Q: What is the starting design, and how does it sit on its target?

A: It is a nanobody against a lipocalin family protein from Pontibacter. All structures and binding effects here are computed estimates that experiments would have to confirm.

Q: Here are the sequences, each numbered sequentially rather than by an antibody scheme.

Target: MKLTTIRSLLFALSILSFLTSCEKDEEDSELSRTELLTAETWNGDRILIGGQDAADYPGAANLVPDPKSLRITFNTDGTFTGQYTQNGQTIPASGNWELSEDEQTITGDFFGLASEAEIETLTTSNLNLTTTVQLPNFPFPLPAELRLVR

Starting nanobody: EVQLQASGGGFVQPGGSLRLSCAASGYISSIPIVGWFRQAPGKEREFVSAILRGGGGRTYYADSVKGRFTISRDNSKNTVYLQMNSLRAEDTATYYCAPINIGAPDVVKEPYDYWGQGTQVTVSS

Folding the sequences together gives this model.
């Protein structure tokens, strides 16, 4: 665990800060993955299918939710709430979530696209999830990525 | 719009090999998904194989060709290849390559504007 350093300007010419009080380390390296996930609501940024933004495929923009509309909050009691907009309709979602034993995957309901995803990136401000989706009438499943921010 | 042209077909004995080429009129790297399809006379077109742009170059195969066919992408030659080994009479078909657009209603059966003429593969003893 590291301390948050607070600098006092009372030592005007000495910009070498010294610790006058013990505070939280601004690095979140000691937060558990559960603490990172549950800290606050995640907002959608991008949805990629087959390595490309879904909207960049001609005629495919509505095959997935509007990426910027995604909202999900993971609660410490193992429930989640969320919503997304697709085809002009806002769809609420709720249910249960769980981290795998090795904390590399998370189960739940990811905006109607998947029930399980691998956590590729998890920081205080970024959550990137990877999964596989089976599109209707498509001959094989495709990799998908949900990029969320806060 | 980038156009794809399949070539490299021919006659081959059962158990033989062929390598098909899919050359692009523009940059092949601009096409997120390239697919190989085939159609035998009197049959519907079917999916054979696909390769994703970059990102590990993930590949997909129909069950009927898995283990015998290998798809690869060479961006420096602006070409996708289909290496076909252990060929069987059932592989006889016209082979096509095309971009796969996830927004298409049926990416296997819908002939997008430019499937091209394809390349004939004939496997016979």
């Amino acid at each position: 665990m590291k301390l948050t350093t607070i600098r006092s300007l009372l030592f005007a010419l000495s910009i070498l800060s010294f610790l006058t009080s013990c505070e939280k380390d601004e690095e979140d390296s000691e937060l558990s993955r559960t603490e990172l996930l549950t800290a606050e609501t995640w907002n959608g940024d991008r949805i990629l299918i087959g390595g490309q933004d879904a909207a960049d495929y001609p005629g495919a923009a509505n095959l997935v939710p509007d990426p910027k509309s995604l909202r999900i909050t993971f609660n410490t009691d193992g429930t989640f709430t969320g919503q997304y907009t697709q085809n002009g309709q806002t769809i609420p979602a709720s249910g249960n979530w769980e981290l795998s034993e090795d904390e590399q995957t998370i189960t739940g309901d990811f905006f109607g696209l998947a029930s399980e995803a691998e956590i590729e990136t998890l920081t205080t401000s970024n959550l990137n999830l990877t999964t596989t989706v089976q599109l209707p009438n498509f001959p094989f499943p495709l990799p998908a990525e949900l990029r969320l921010v806060r | 719009e980038v156009q794809l042209q399949a070539s490299g077909g021919g006659f081959v004995q059962p158990g033989g090999s062929l390598r098909l080429s899919c050359a692009a009129s523009g940059y092949i790297s601009s096409i997120p998904i390239v697919g190989w399809f085939r159609q035998a006379p009197g049959k519907e077109r079917e999916f054979v194989s696909a390769i994703l742009r970059g990102g590990g170059g993930r590949t997909y195969y129909a069950d009927s060709v898995k283990g015998r066919f290998t798809i690869s992408r060479d961006n420096s030659k602006n070409t996708v290849y289909l290496q076909m080994n252990s060929l069987r009479a059932e592989d006889t078909a016209t082979y096509y390559c095309a971009p796969i657009n996830i927004g298409a209603p049926d990416v296997v059966k819908e002939p997008y504007d430019y499937w091209g003429q394809g390349t004939q593969v004939t496997v016979s003893s």

Which residues meet?

A: The binder's CDR3 residue I102 lies against target I49, Y57, A60, L63, L135 and F138. Binder F47, A50, Y60, I100, V107 and V108 gather around the target's F138–F140 loop. Binder P32 meets target Q52 and Y57, while binder L52 rests on target G50 and P143. Each trial edits the reference, meaning the best design so far.

Q: What is the expected outcome of V108L?

A: Binding is likely comparable to the reference, which stays. This CDR3 valine touches target P139, while leucine finds no lasting contact, suggesting that the touch matters little.

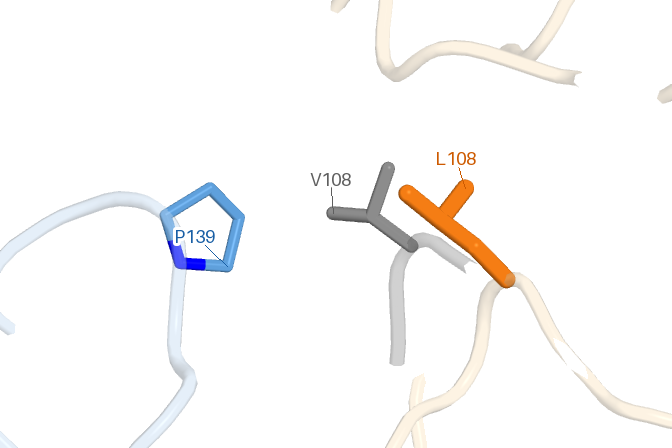
V108L beside target P139, with the old side chain gray, the new one orange and target residues blue. These views use one predicted model apiece and draw its polar contacts as dashes; the text counts only contacts that most of the models share.

Q: Would N101S with G103F hurt binding?

A: Yes, the pair is predicted to hurt and is dropped. In CDR3, F103 reaches target I49, Y57, A60 and L63, but S101 loses asparagine's hydrogen bond to the target's P58 backbone. The binder shifts, and its I102 leaves target Y57, A60 and L135. This trial cannot separate the edits.

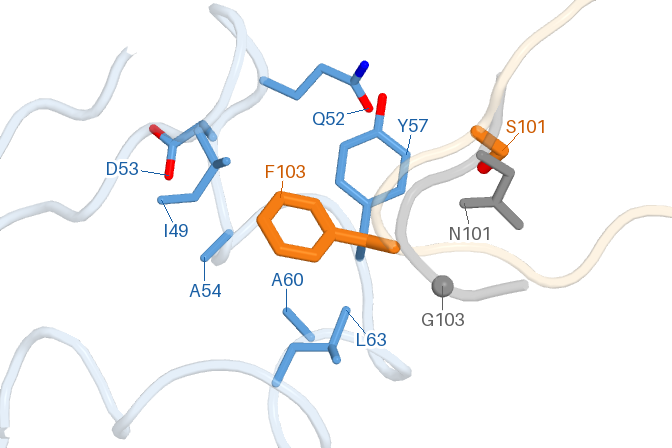
G103F and N101S with target I49, Q52, A54, Y57, A60 and L63.

Q: Tell me whether G103Y affects binding.

A: It seems to: predicted binding improves, making this the reference. Glycine only grazes the target, whereas tyrosine nestles among target I49, Q52, A54, Y57, A60, L63 and V64. Binder I100, I102 and Y103 also gain hydrogen bonds to target Q52. Covering this largely hydrophobic patch probably outweighs some lost packing on target P139 and F140.

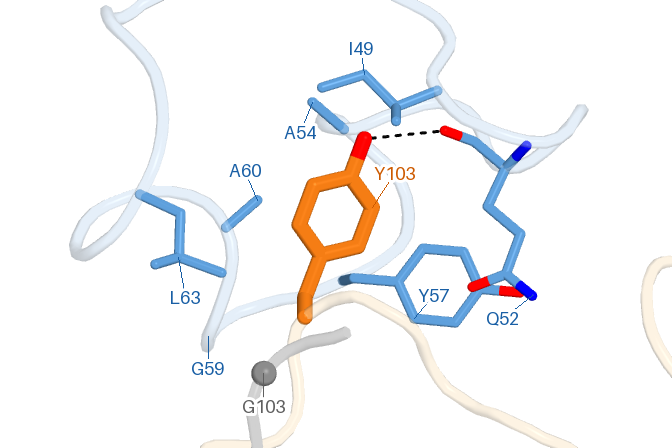
G103Y among target I49, Q52, A54, Y57, A60 and L63.

Q: Does I33R strengthen the binder's hold?

A: No, modelled binding gets much weaker, so isoleucine stays. In CDR1, it packs against target G50. Arginine instead hydrogen-bonds to target Q52, while binder P32 and I100 lose their contacts with that residue. A long, charged side chain may disrupt the arrangement there.

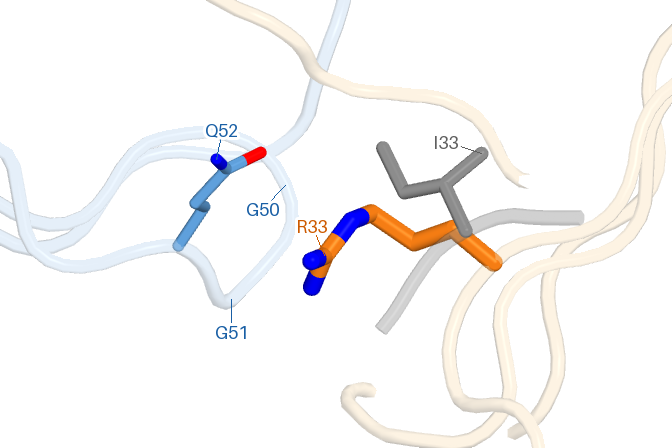
I33R near target G50, G51 and Q52.

Q: Which binds more strongly, Y103F or the reference?

A: Neither; they look equivalent in the predictions, and tyrosine stays. Phenylalanine covers the same patch without the hydrogen bond to the target's Q52 backbone, so the ring seems to matter more than the hydroxyl. This also casts suspicion on N101S in the earlier pair, though it is never tested alone.

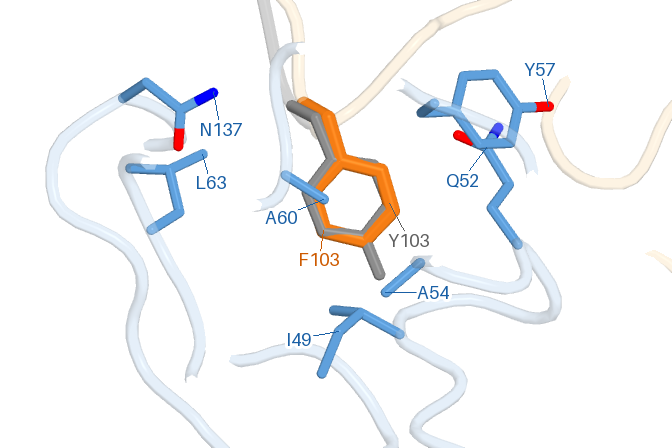
Y103F among target I49, Q52, A54, Y57, A60 and L63.

Q: Report the expected outcome of P105S.

A: It is likely on a par with the reference, so proline stays. Both residues merely brush target N137 from this CDR3 position.

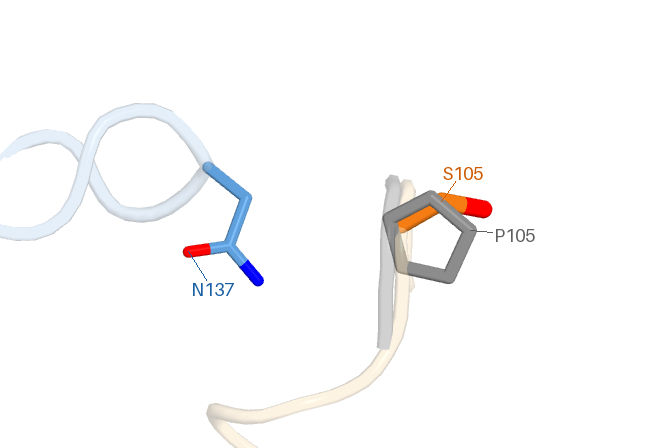
P105S beside target N137.

Q: Would P105H hurt binding?

A: No, it likely has no real effect and is not kept. Histidine also only skims target N137, so the position appears tolerant.

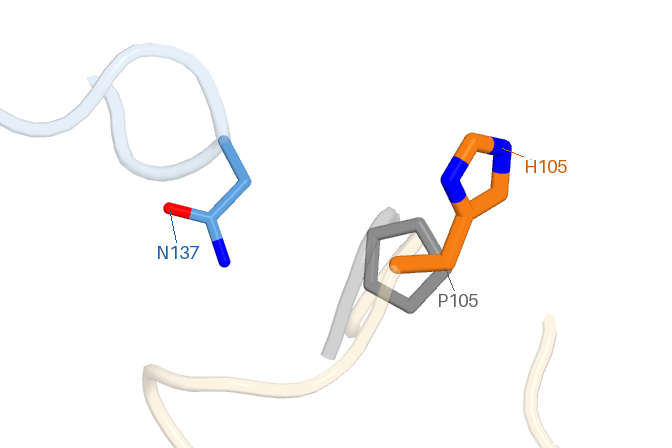
P105H beside target N137.

Q: Does G54K affect binding?

A: It doesn't appear to in the model, and glycine stays. This CDR2 position starts with no stable target contact. Lysine brings a positive charge near target R147, but any repulsion seems unimportant.

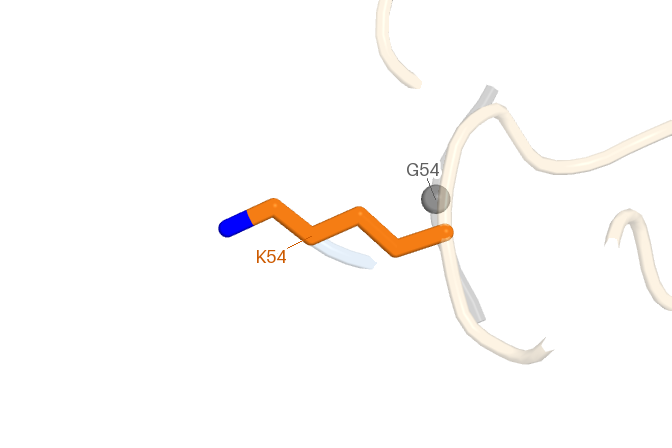
G54K, with no target residue close enough to draw.

Q: Do P32F and Y103E together strengthen the hold?

A: No, predicted binding falls sharply, and both are discarded. In CDR1, F32 keeps proline's contact with target Q52 but loses G51. Binder E103 hardly reaches the patch that tyrosine fills, and the binder repositions. A charge plausibly suits that hydrophobic surface poorly, though P32F may contribute.

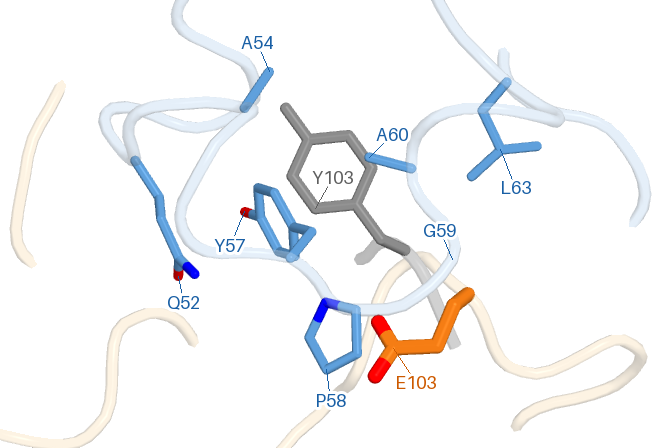
Y103E with target Q52, A54, Y57, A60 and L63.

Q: Rank Y103A against the reference.

A: The reference is predicted to bind more strongly and stays. Alanine reaches only target G59 and A60, the binder shifts, and its I100 loses the hydrogen bond to target Q52. A methyl group seems too small to replace the ring.

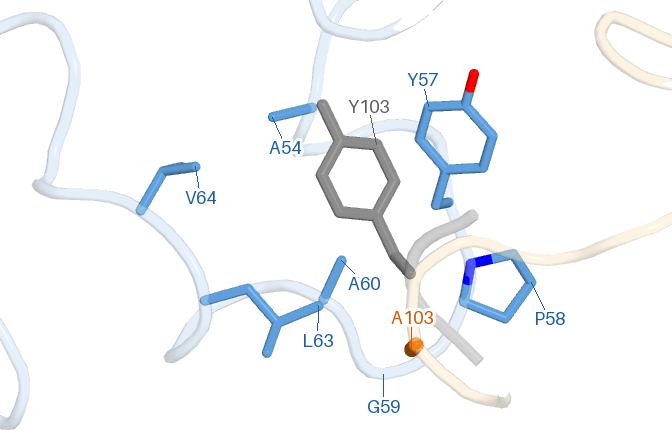
Y103A with target A54, Y57, G59, A60 and L63.

Q: What is expected of I102Q with Y103L?

A: Binding is likely much impaired, so neither is kept. Binder Q102 loses isoleucine's packing on target I49, Q52 and L142. Binder L103 touches target I49, Y57 and L135 but leaves the helical residues A54, A60 and L63, and the pose changes. Either the added polarity or the missing ring could be responsible.

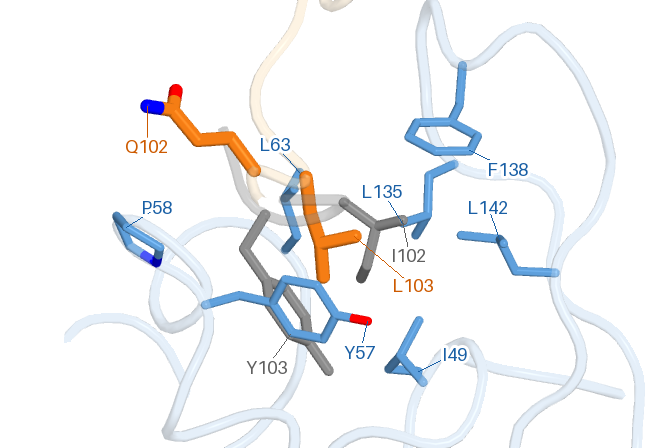
I102Q and Y103L with target I49, Y57, L63, L135, F138 and L142.

Q: Would L52S hurt binding?

A: Yes, it is predicted to hurt badly, and leucine stays. This CDR2 residue rests on target G50 and P143, and serine holds neither. Binder Y60 also loses its hydrogen bond to the target's P141 backbone. Leucine's nonpolar bulk probably supports this side of the interface.

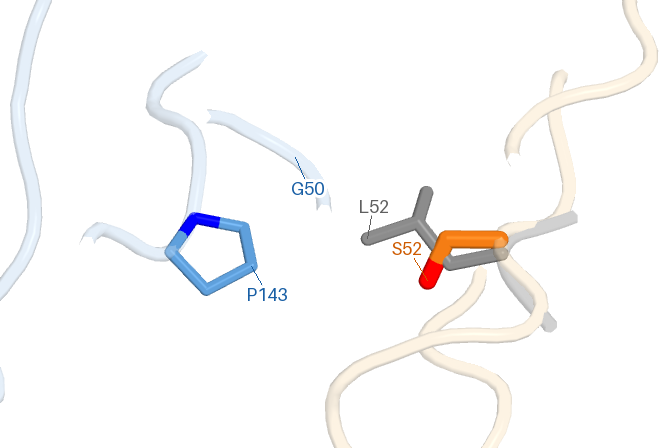
L52S near target G50 and P143.

Q: Tell me whether P32T, I33Q, L52F and N101L together affect binding.

A: They seem to: computed binding weakens greatly, and all are dropped. Binder T32 loses target G51 and Q52, and L101 loses target Y57. Binder Q33 hydrogen-bonds to the target's G50 backbone, and F52 adds packing on target F140 and L142. Yet the binder moves, and CDR3 loses its hydrogen bonds to target N137. No single edit can be blamed.

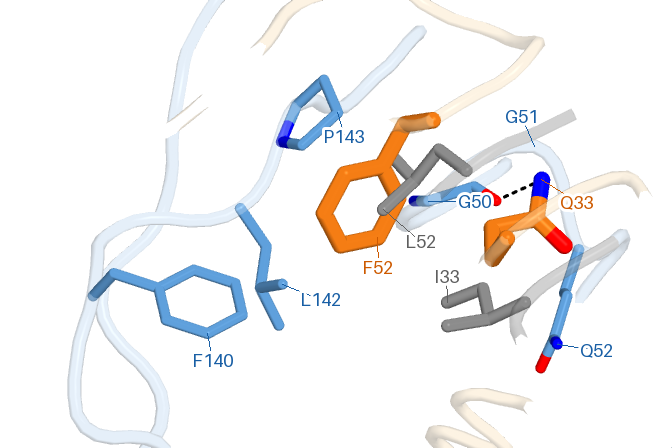
L52F and I33Q with target G50, G51, Q52, F140, L142 and P143.

Q: Do G55Y and I102V strengthen the hold?

A: Yes, predicted binding strengthens, and the pair enters the reference. In CDR2, where glycine has no lasting contact, Y55 lies against target G50, G51, P143 and E145, hydrogen-bonding to E145 and the G51 backbone. Binder V102 keeps target I49, Q52 and L142 and adds L135 and F138, while losing a hydrogen bond to N137. The new tyrosine surface is a plausible cause, but neither edit is isolated.

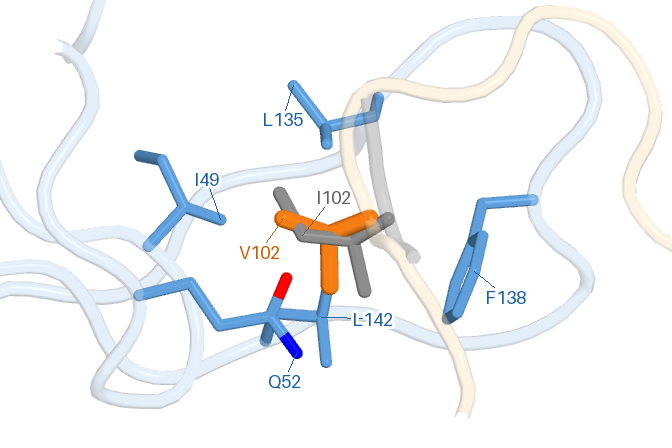
I102V among target I49, Q52, L135, F138 and L142.

Q: Rank the combination of P32Y, N101D, V108G and Y112P against the reference.

A: The variant appears stronger in the predictions and becomes the reference. Binder Y32 adds target G51 to its Q52 contact, and D101 touches target Y57 as asparagine does. CDR3 positions 108 and 112 stay off the target. Elsewhere, binder Y60 gains packing on target P141, I100 on target F140, and Y103 hydrogen-bonds to the target's A54 backbone. The fit may be closer overall, but the credit cannot be divided.

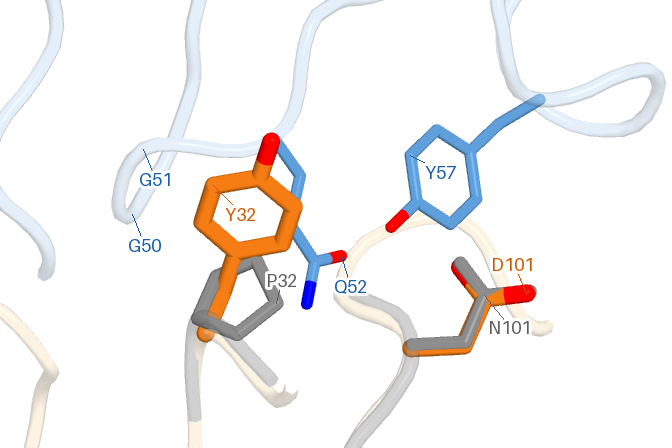
P32Y and N101D with target G50, G51, Q52 and Y57.

Q: Report the expected outcome of Y55E, I100L, D101A and Y103I together.

A: Binding is likely far weaker than the reference, which stands. Binder E55 loses all of tyrosine's contacts, perhaps repelled by target E145. Binder L100 gives up target F140 and the Q52 hydrogen bond, while A101 leaves target Y57. Binder I103 covers less of its patch and loses tyrosine's hydrogen bonds. Any of these losses could contribute.

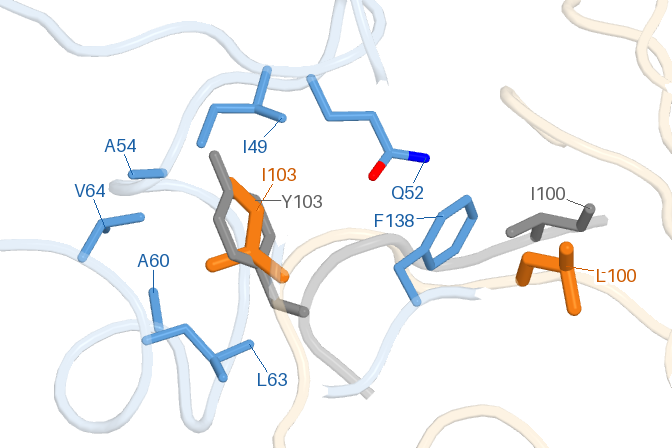
Y103I and I100L with target I49, Q52, A54, A60, L63, V64 and F138.

Q: Which design is best overall?

A: The one carrying P32Y, G55Y, N101D, I102V, G103Y, V108G and Y112P. It is predicted to bind far better than the start, with a confidently modelled interface.

Final nanobody: EVQLQASGGGFVQPGGSLRLSCAASGYISSIYIVGWFRQAPGKEREFVSAILRGYGGRTYYADSVKGRFTISRDNSKNTVYLQMNSLRAEDTATYYCAPIDVYAPDVGKEPPDYWGQGTQVTVSS

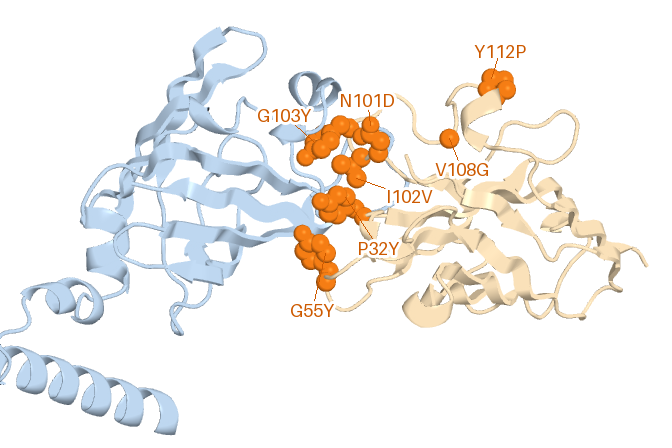
The final complex, with the target pale blue, the binder pale orange and side chains that differ from the start as orange spheres.

Q: What does this target want from a binder?

A: The predictions favor an aromatic ring at binder position 103, tyrosine or phenylalanine, over the patch formed by target I49, Y57, A60 and L63. Beside it, they favor isoleucine or valine at 102, with the CDR3 backbone hydrogen-bonding to target Q52. Binder L52 and I33 supply nonpolar packing near target P143 and G50, while F47, A50, Y60 and I100 cover target F140. Tyrosines at binder 55 and 32 suit the surface around target G51, though their support comes only from combined edits.

Binder positions 54, 105 and 108 appear tolerant of the edits tried. The predictions argue against alanine at 103, serine at 52 and arginine at 33 and, less directly, against glutamate at 55 or 103 and glutamine at 102.